# Substitutions in a minibinder against sunflower cullin

The target is cullin from Helianthus annuus.

Target sequence: MKDIIKMLMDLGPSVYQQVFEQPFLDASATFYRGESQRLIECCCNCGEYLKKTEKCLNEEIDRVVCYLDAKSEVKVTNVVEKEMIESQMNCLVHMENSGLVDMVIEDKYDDLAWIYNFFRRLPNGLSVIRDAMTSHIRETGKQLVIDPEQVKDPVEFVQRLLEEKINMIKSSILRLTTIRRFKTL

Starting binder sequence: SARERLEELIDDMALAILFGHPEDARRALEEMNAVLLSQFPEGSEQYEEAKSLIKYKADIVEELIRERLAQ

All structures and effects described here are a model's predictions, plausible but untested by experiment.

1. Binder I17 touches target I169, and binder F19 nestles among target L100, L112, I115, Y116, I129 and M133. Should we worry that I17F/F19R might spoil binding? Yes, binding is predicted to worsen greatly, and no reliable complex emerges. Burying arginine's charge in a greasy pocket is the likeliest cause, though the two substitutions are not separated.

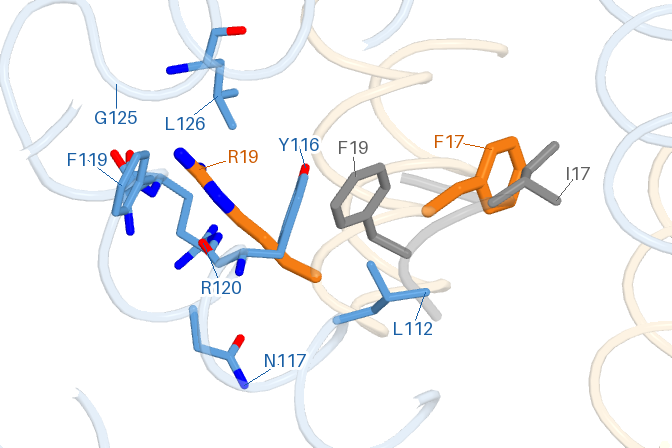
F19R and I17F are overlaid on the earlier pose near target L112, Y116 and L126, with old side chains gray, new ones orange and target residues blue. Each close-up shows one of several predicted models, with close polar atoms joined by dashes; the text goes by what most predictions agree on, which may be fewer bonds.

2. Binder R3 hydrogen-bonds to the target backbone at P148 and V151, I10 rests against target V158, L161, L162 and K165, and D24 bonds to target Y116 and R120. Which binds more tightly, R3E/I10M/D24L or the starting design? The starting design, by a wide predicted margin. The variant cannot be placed with confidence, perhaps because it removes polar anchors at both ends of the first helix.

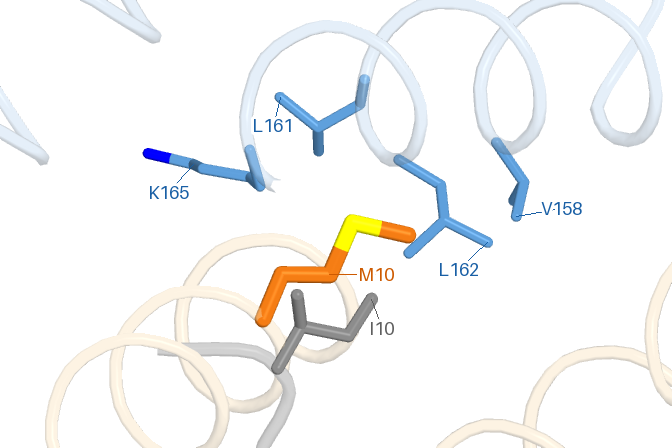
I10M is shown with target V158, L161, L162 and K165.

3. Binder D11 pairs with target K165, while binder H21 and D24 both meet target Y116 and R120. Does D11G/H21N/D24E strengthen, weaken or preserve binding? It weakens it sharply, by this estimate, leaving the new contacts uncertain. Glycine gives up a salt bridge and may loosen the helix, but the other substitutions could contribute.

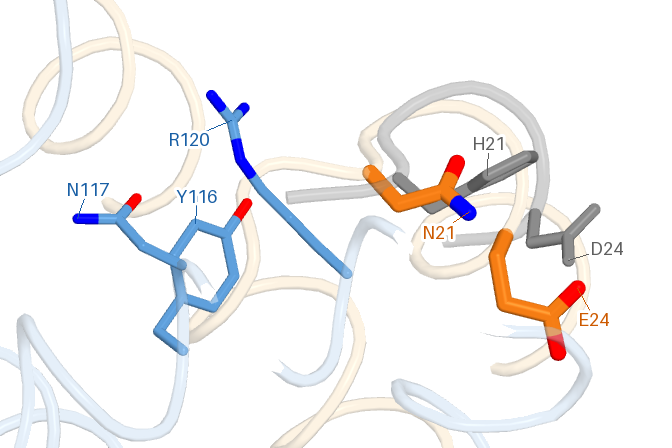
H21N and D24E appear beside target Y116, N117 and R120.

4. Besides its backbone bonds, binder R3 touches target F157, and binder H21 and D24 hydrogen-bond to target N117 and Y116, respectively. Could R3K/H21D/D24E cost the binder some grip? Yes, the modelled grip loosens greatly, with no dependable docking. Keeping a charge may not suffice: lysine lacks arginine's forked hydrogen-bonding group, and glutamate reaches farther than aspartate.

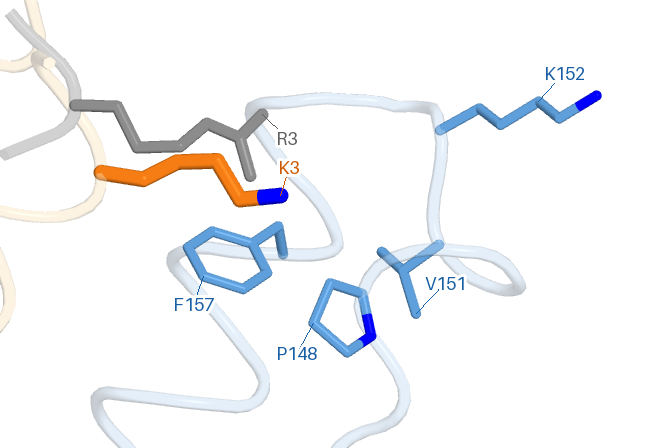
R3K is shown near target P148, V151 and F157.

5. Binder D12, D24 and K57 form salt bridges with target R130, R120 and E163, respectively. Is D12F/D24Q/K57Y neutral for binding? No, it is predicted to be detrimental, and the binder's placement is uncertain. Removing these charge pairs together may explain the loss, without showing that each is needed.

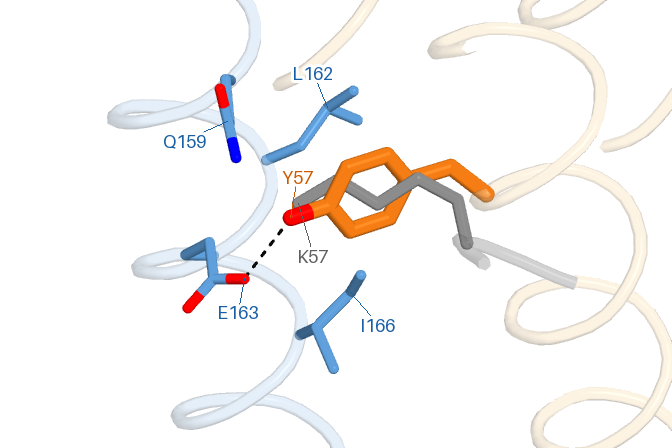
K57Y appears with target Q159, L162, E163 and I166.

6. Binder A14 lies against target K165 and I169, and binder D24 links target Y116 and R120. Is there reason to fear that A14V/D24E harms binding? Yes, predicted binding is far worse, and no convincing complex forms. Valine's branching suits helices poorly, but D24E also recurs from earlier losses, so position 14 need not be short of room.

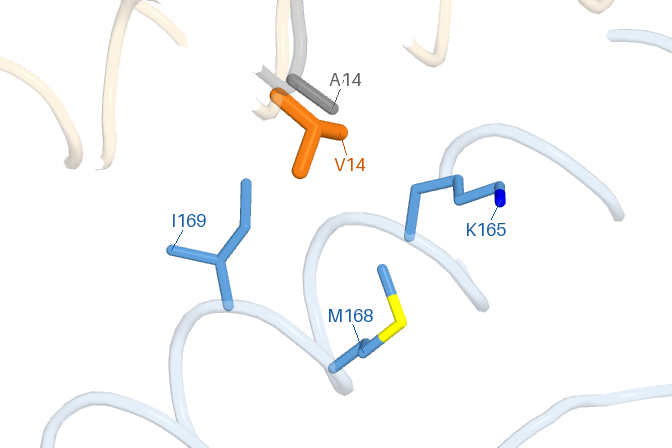
A14V is shown beside target K165, M168 and I169.

7. Binder D12 pairs with target R130, and A14 offers only a methyl group to target K165 and I169. Which binds more tightly, D12M/A14Y or the starting design? The variant is predicted to, and it becomes the best design so far. M12 lies along target L126 and R130, while Y14 keeps alanine's partners and also reaches target I137 and M168. Binder D11 now pairs with R130, although binder K57 loses its salt bridge. Covering more nonpolar surface probably explains the joint gain.

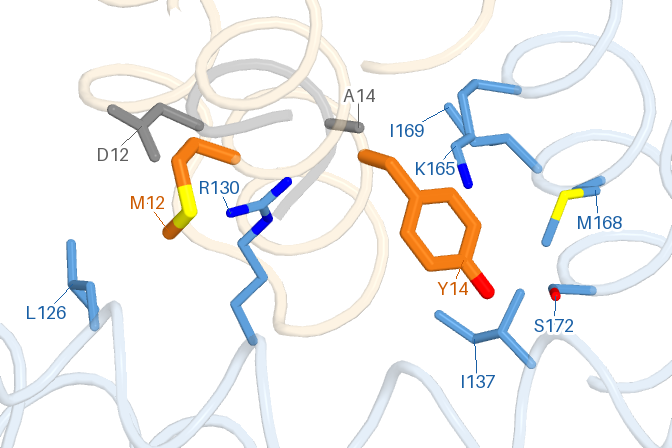
A14Y and D12M appear with target L126, R130, I137, K165, M168 and I169.

8. Binder L15 touches target R130 and M133, and binder D24 still holds target Y116 and R120. Would L15F/D24T raise, lower or maintain affinity? It lowers computed affinity greatly, giving no trustworthy arrangement. The ring may crowd the target, and threonine cannot replace aspartate's salt bridge.

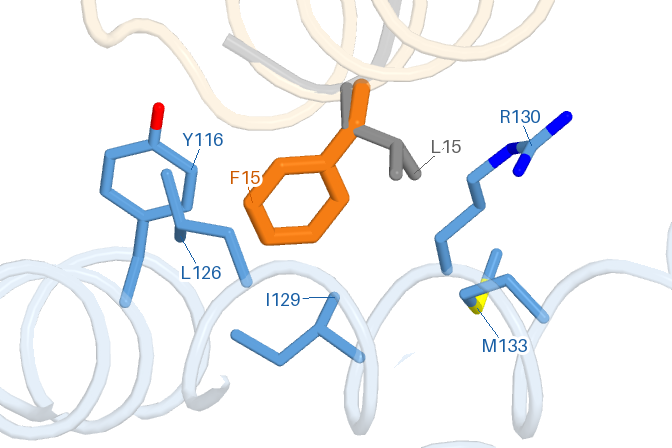
L15F is overlaid on the earlier pose near target I129, R130 and M133.

9. Binder H21 sits in a loop against target Y116 and R120, and L64, on the third helix, meets target I166, I169, K170 and I173. Could H21Y/L64K loosen the binder's hold? Yes, the predicted hold is far weaker, and the new contacts are unresolved. A charged lysine among isoleucines is a plausible cause, though tyrosine's bulk may also matter.

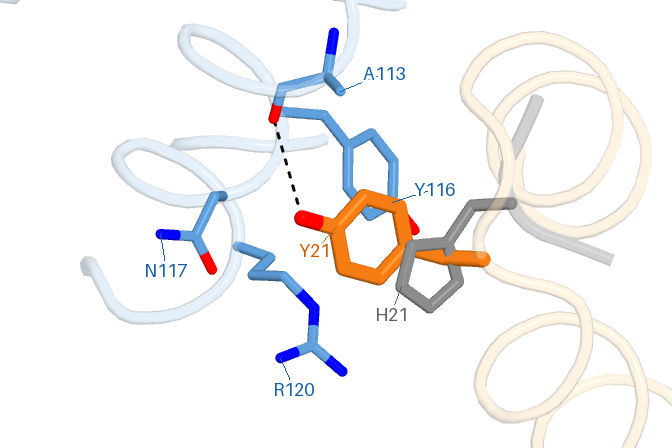
H21Y is shown with target A113, Y116, N117 and R120.

10. Binder I17 touches target I169, while binder H21 leans on target Y116 and R120. Is I17F/H21N a neutral change? No, it is predicted to be highly beneficial, and both substitutions are carried forward. F17 spans target I169 and I173, and N21 keeps the Y116 contact. Elsewhere, binder E7 and D11 gain salt bridges to target R138. The ring's wider hydrophobic reach may help. Both substitutions appeared in losing variants, which suggests that their companions or the earlier background were responsible there.

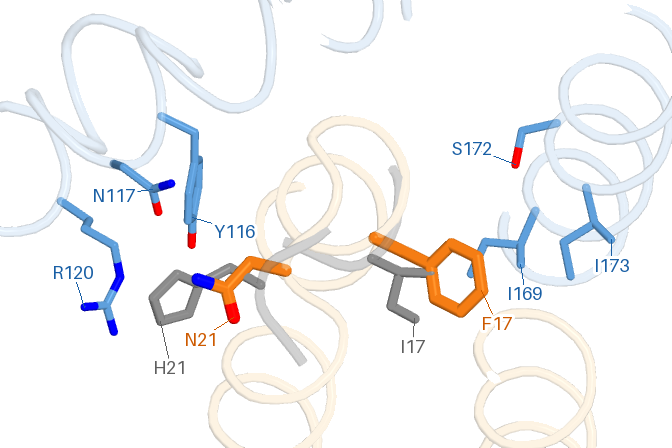
H21N and I17F appear with target Y116, R120, I169 and I173.

11. Binder I10 and M32 share target V158 and L162, and binder F17 covers target I169 and I173. Should I10R/F17W/M32Y raise concern about binding? Yes, binding is expected to fall steeply, and the model finds no secure fit. A charge and bulkier rings probably disrupt these close nonpolar contacts.

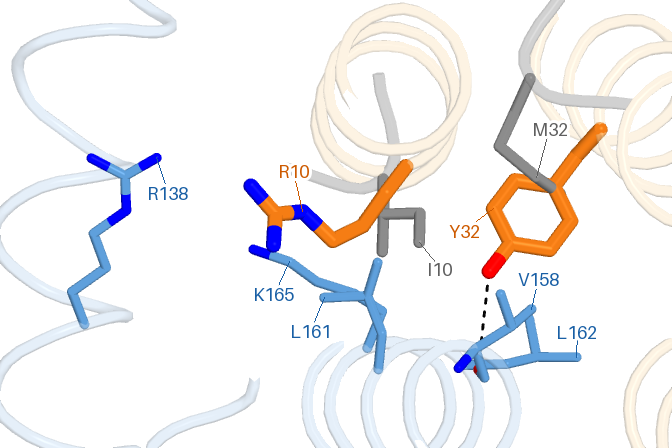
I10R and M32Y are shown near target V158, L161, L162 and K165.

12. Binder F19 fills the pocket around target L112, I60 touches target I166, and Q71 hydrogen-bonds to target T177. Which binds more tightly, F19M/I60T/Q71L or the best design so far? The variant, according to the prediction, so it is kept. M19 retains target L100, L112, Y116 and I129 but gives up I115 and M133, and T60 still meets I166. L71 rests on target L176 and T177, with its backbone bonded to target R180. Leucine's added packing or methionine's flexibility may help, but the contacts do not single out a cause.

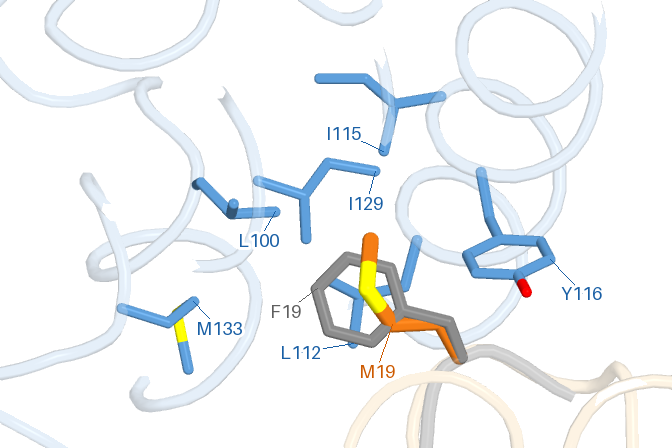
F19M appears among target L100, L112, I115, Y116, I129 and M133.

13. Binder I10 sits among target V158, L161, L162 and K165, whereas binder E67 only grazes target I173. Does I10M/E67M strengthen, weaken or preserve binding? It weakens it greatly, by this estimate, with no clear bound position. I10M has now featured in two losses, hinting that isoleucine's shape matters, although it is never tested alone.

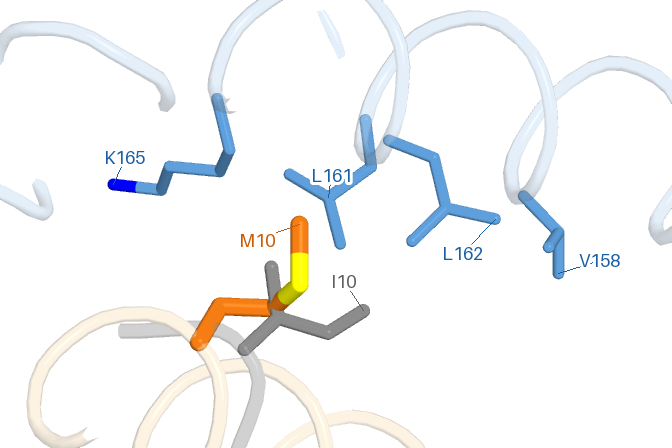
I10M is drawn beside target V158, L161, L162 and K165.

14. Binder R3 engages the target's V151 backbone and F157, and binder L64 meets target I169, K170 and I173. Could R3H/L64H cost some grip? Yes, much of the predicted grip goes, and the docking becomes unreliable. Histidine may be too short to replace arginine and too polar to replace leucine.

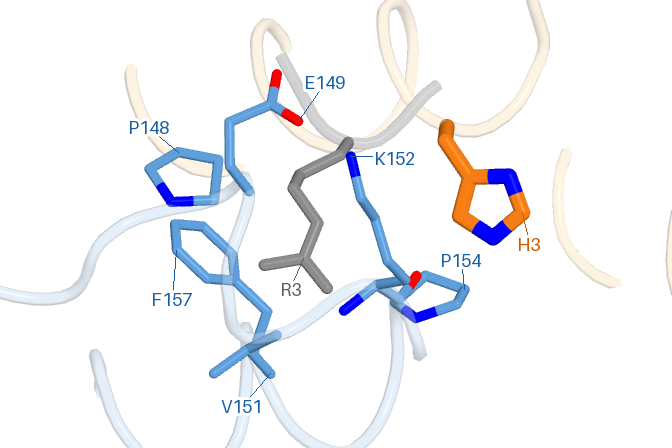
R3H is shown near target P148, V151 and F157.

15. Binder L29 only brushes target L162, while binder L71 lies on target L176 and T177. Is L29M/L71V neutral for binding? No, it is predicted to be very detrimental, yielding no credible complex. Valine may fall short of the target, or methionine may disturb the binder's core, but the contacts do not explain so large a loss.

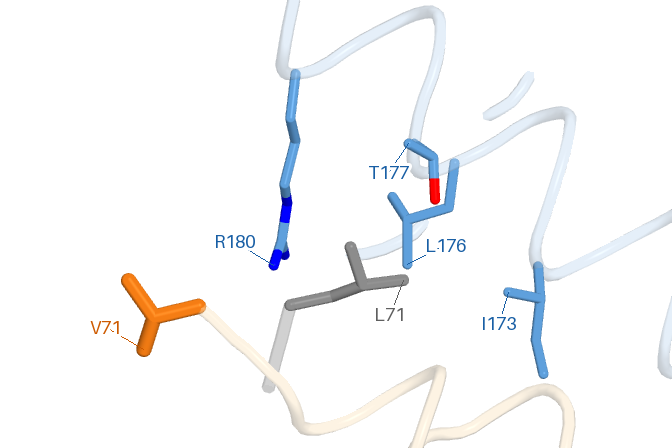
L71V is overlaid on the earlier pose beside target L176, T177 and R180.

16. Binder Y14 and F17 together cover target I137, K165, M168, I169 and I173. Should we worry about Y14K/F17E? Yes, binding is predicted to deteriorate badly, and the new contacts cannot be assigned. Charged side chains are probably poor replacements for rings on this largely hydrophobic surface.

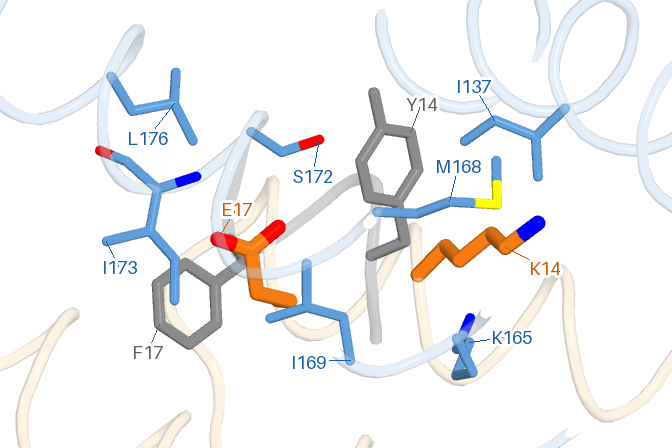
Y14K and F17E appear with target I137, K165, M168, I169 and I173.

17. Binder E7 pairs with target R138 and touches target L161, while binder E8 lies against target R130. Which binds more tightly, E7K/E8L or the best design so far? The latter, by a large computed margin. The variant has no well-defined placement, plausibly because it removes acids beside two target arginines and brings a positive charge near R138.

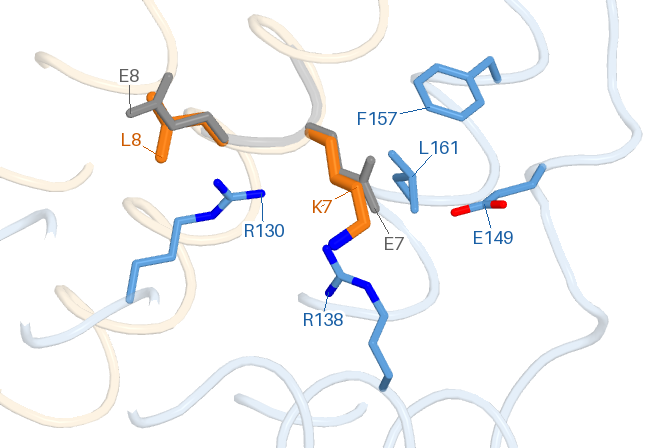
E7K and E8L are overlaid on the earlier pose near target R130, R138 and L161.

The best design overall carries D12M/A14Y/I17F/F19M/H21N/I60T/Q71L and is predicted to bind far better than the starting design.

Final binder sequence: SARERLEELIDMMYLAFLMGNPEDARRALEEMNAVLLSQFPEGSEQYEEAKSLIKYKADTVEELIRERLAL

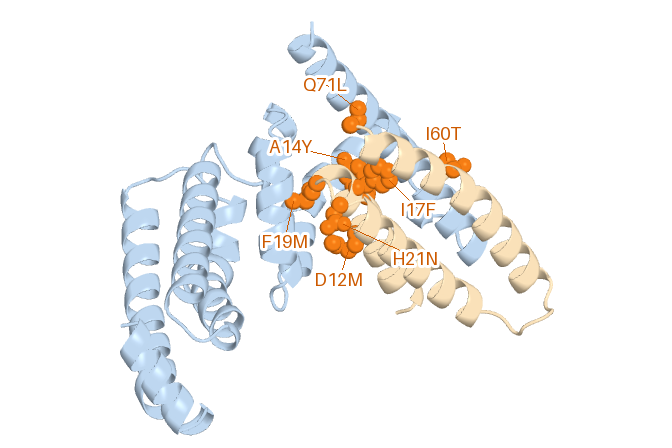
The whole final complex shows the target in pale blue and the binder in pale orange, with side chains that differ from the start as orange spheres.

The predictions favor a binder whose first helix presents a broad hydrophobic face: isoleucine at 10 against target V158 and L162, methionine at 12 by target L126, aromatic rings at 14 and 17 around target I169, and a nonpolar residue at 19 in the pocket by target L112. Binder leucines at 64 and 71 extend this surface toward target I173 and L176.

Around that face, the favored designs keep their polar anchors: binder R3 for the target backbone, acids at 7 and 11 for target R130, R138 and K165, and aspartate at 24 for target Y116 and R120. The predictions argue against putting charges on the hydrophobic face, reversing an anchor's charge, or assuming that similar side chains are interchangeable at 3, 10 and 24. Because every variant combines substitutions, each preference at a single position remains an inference.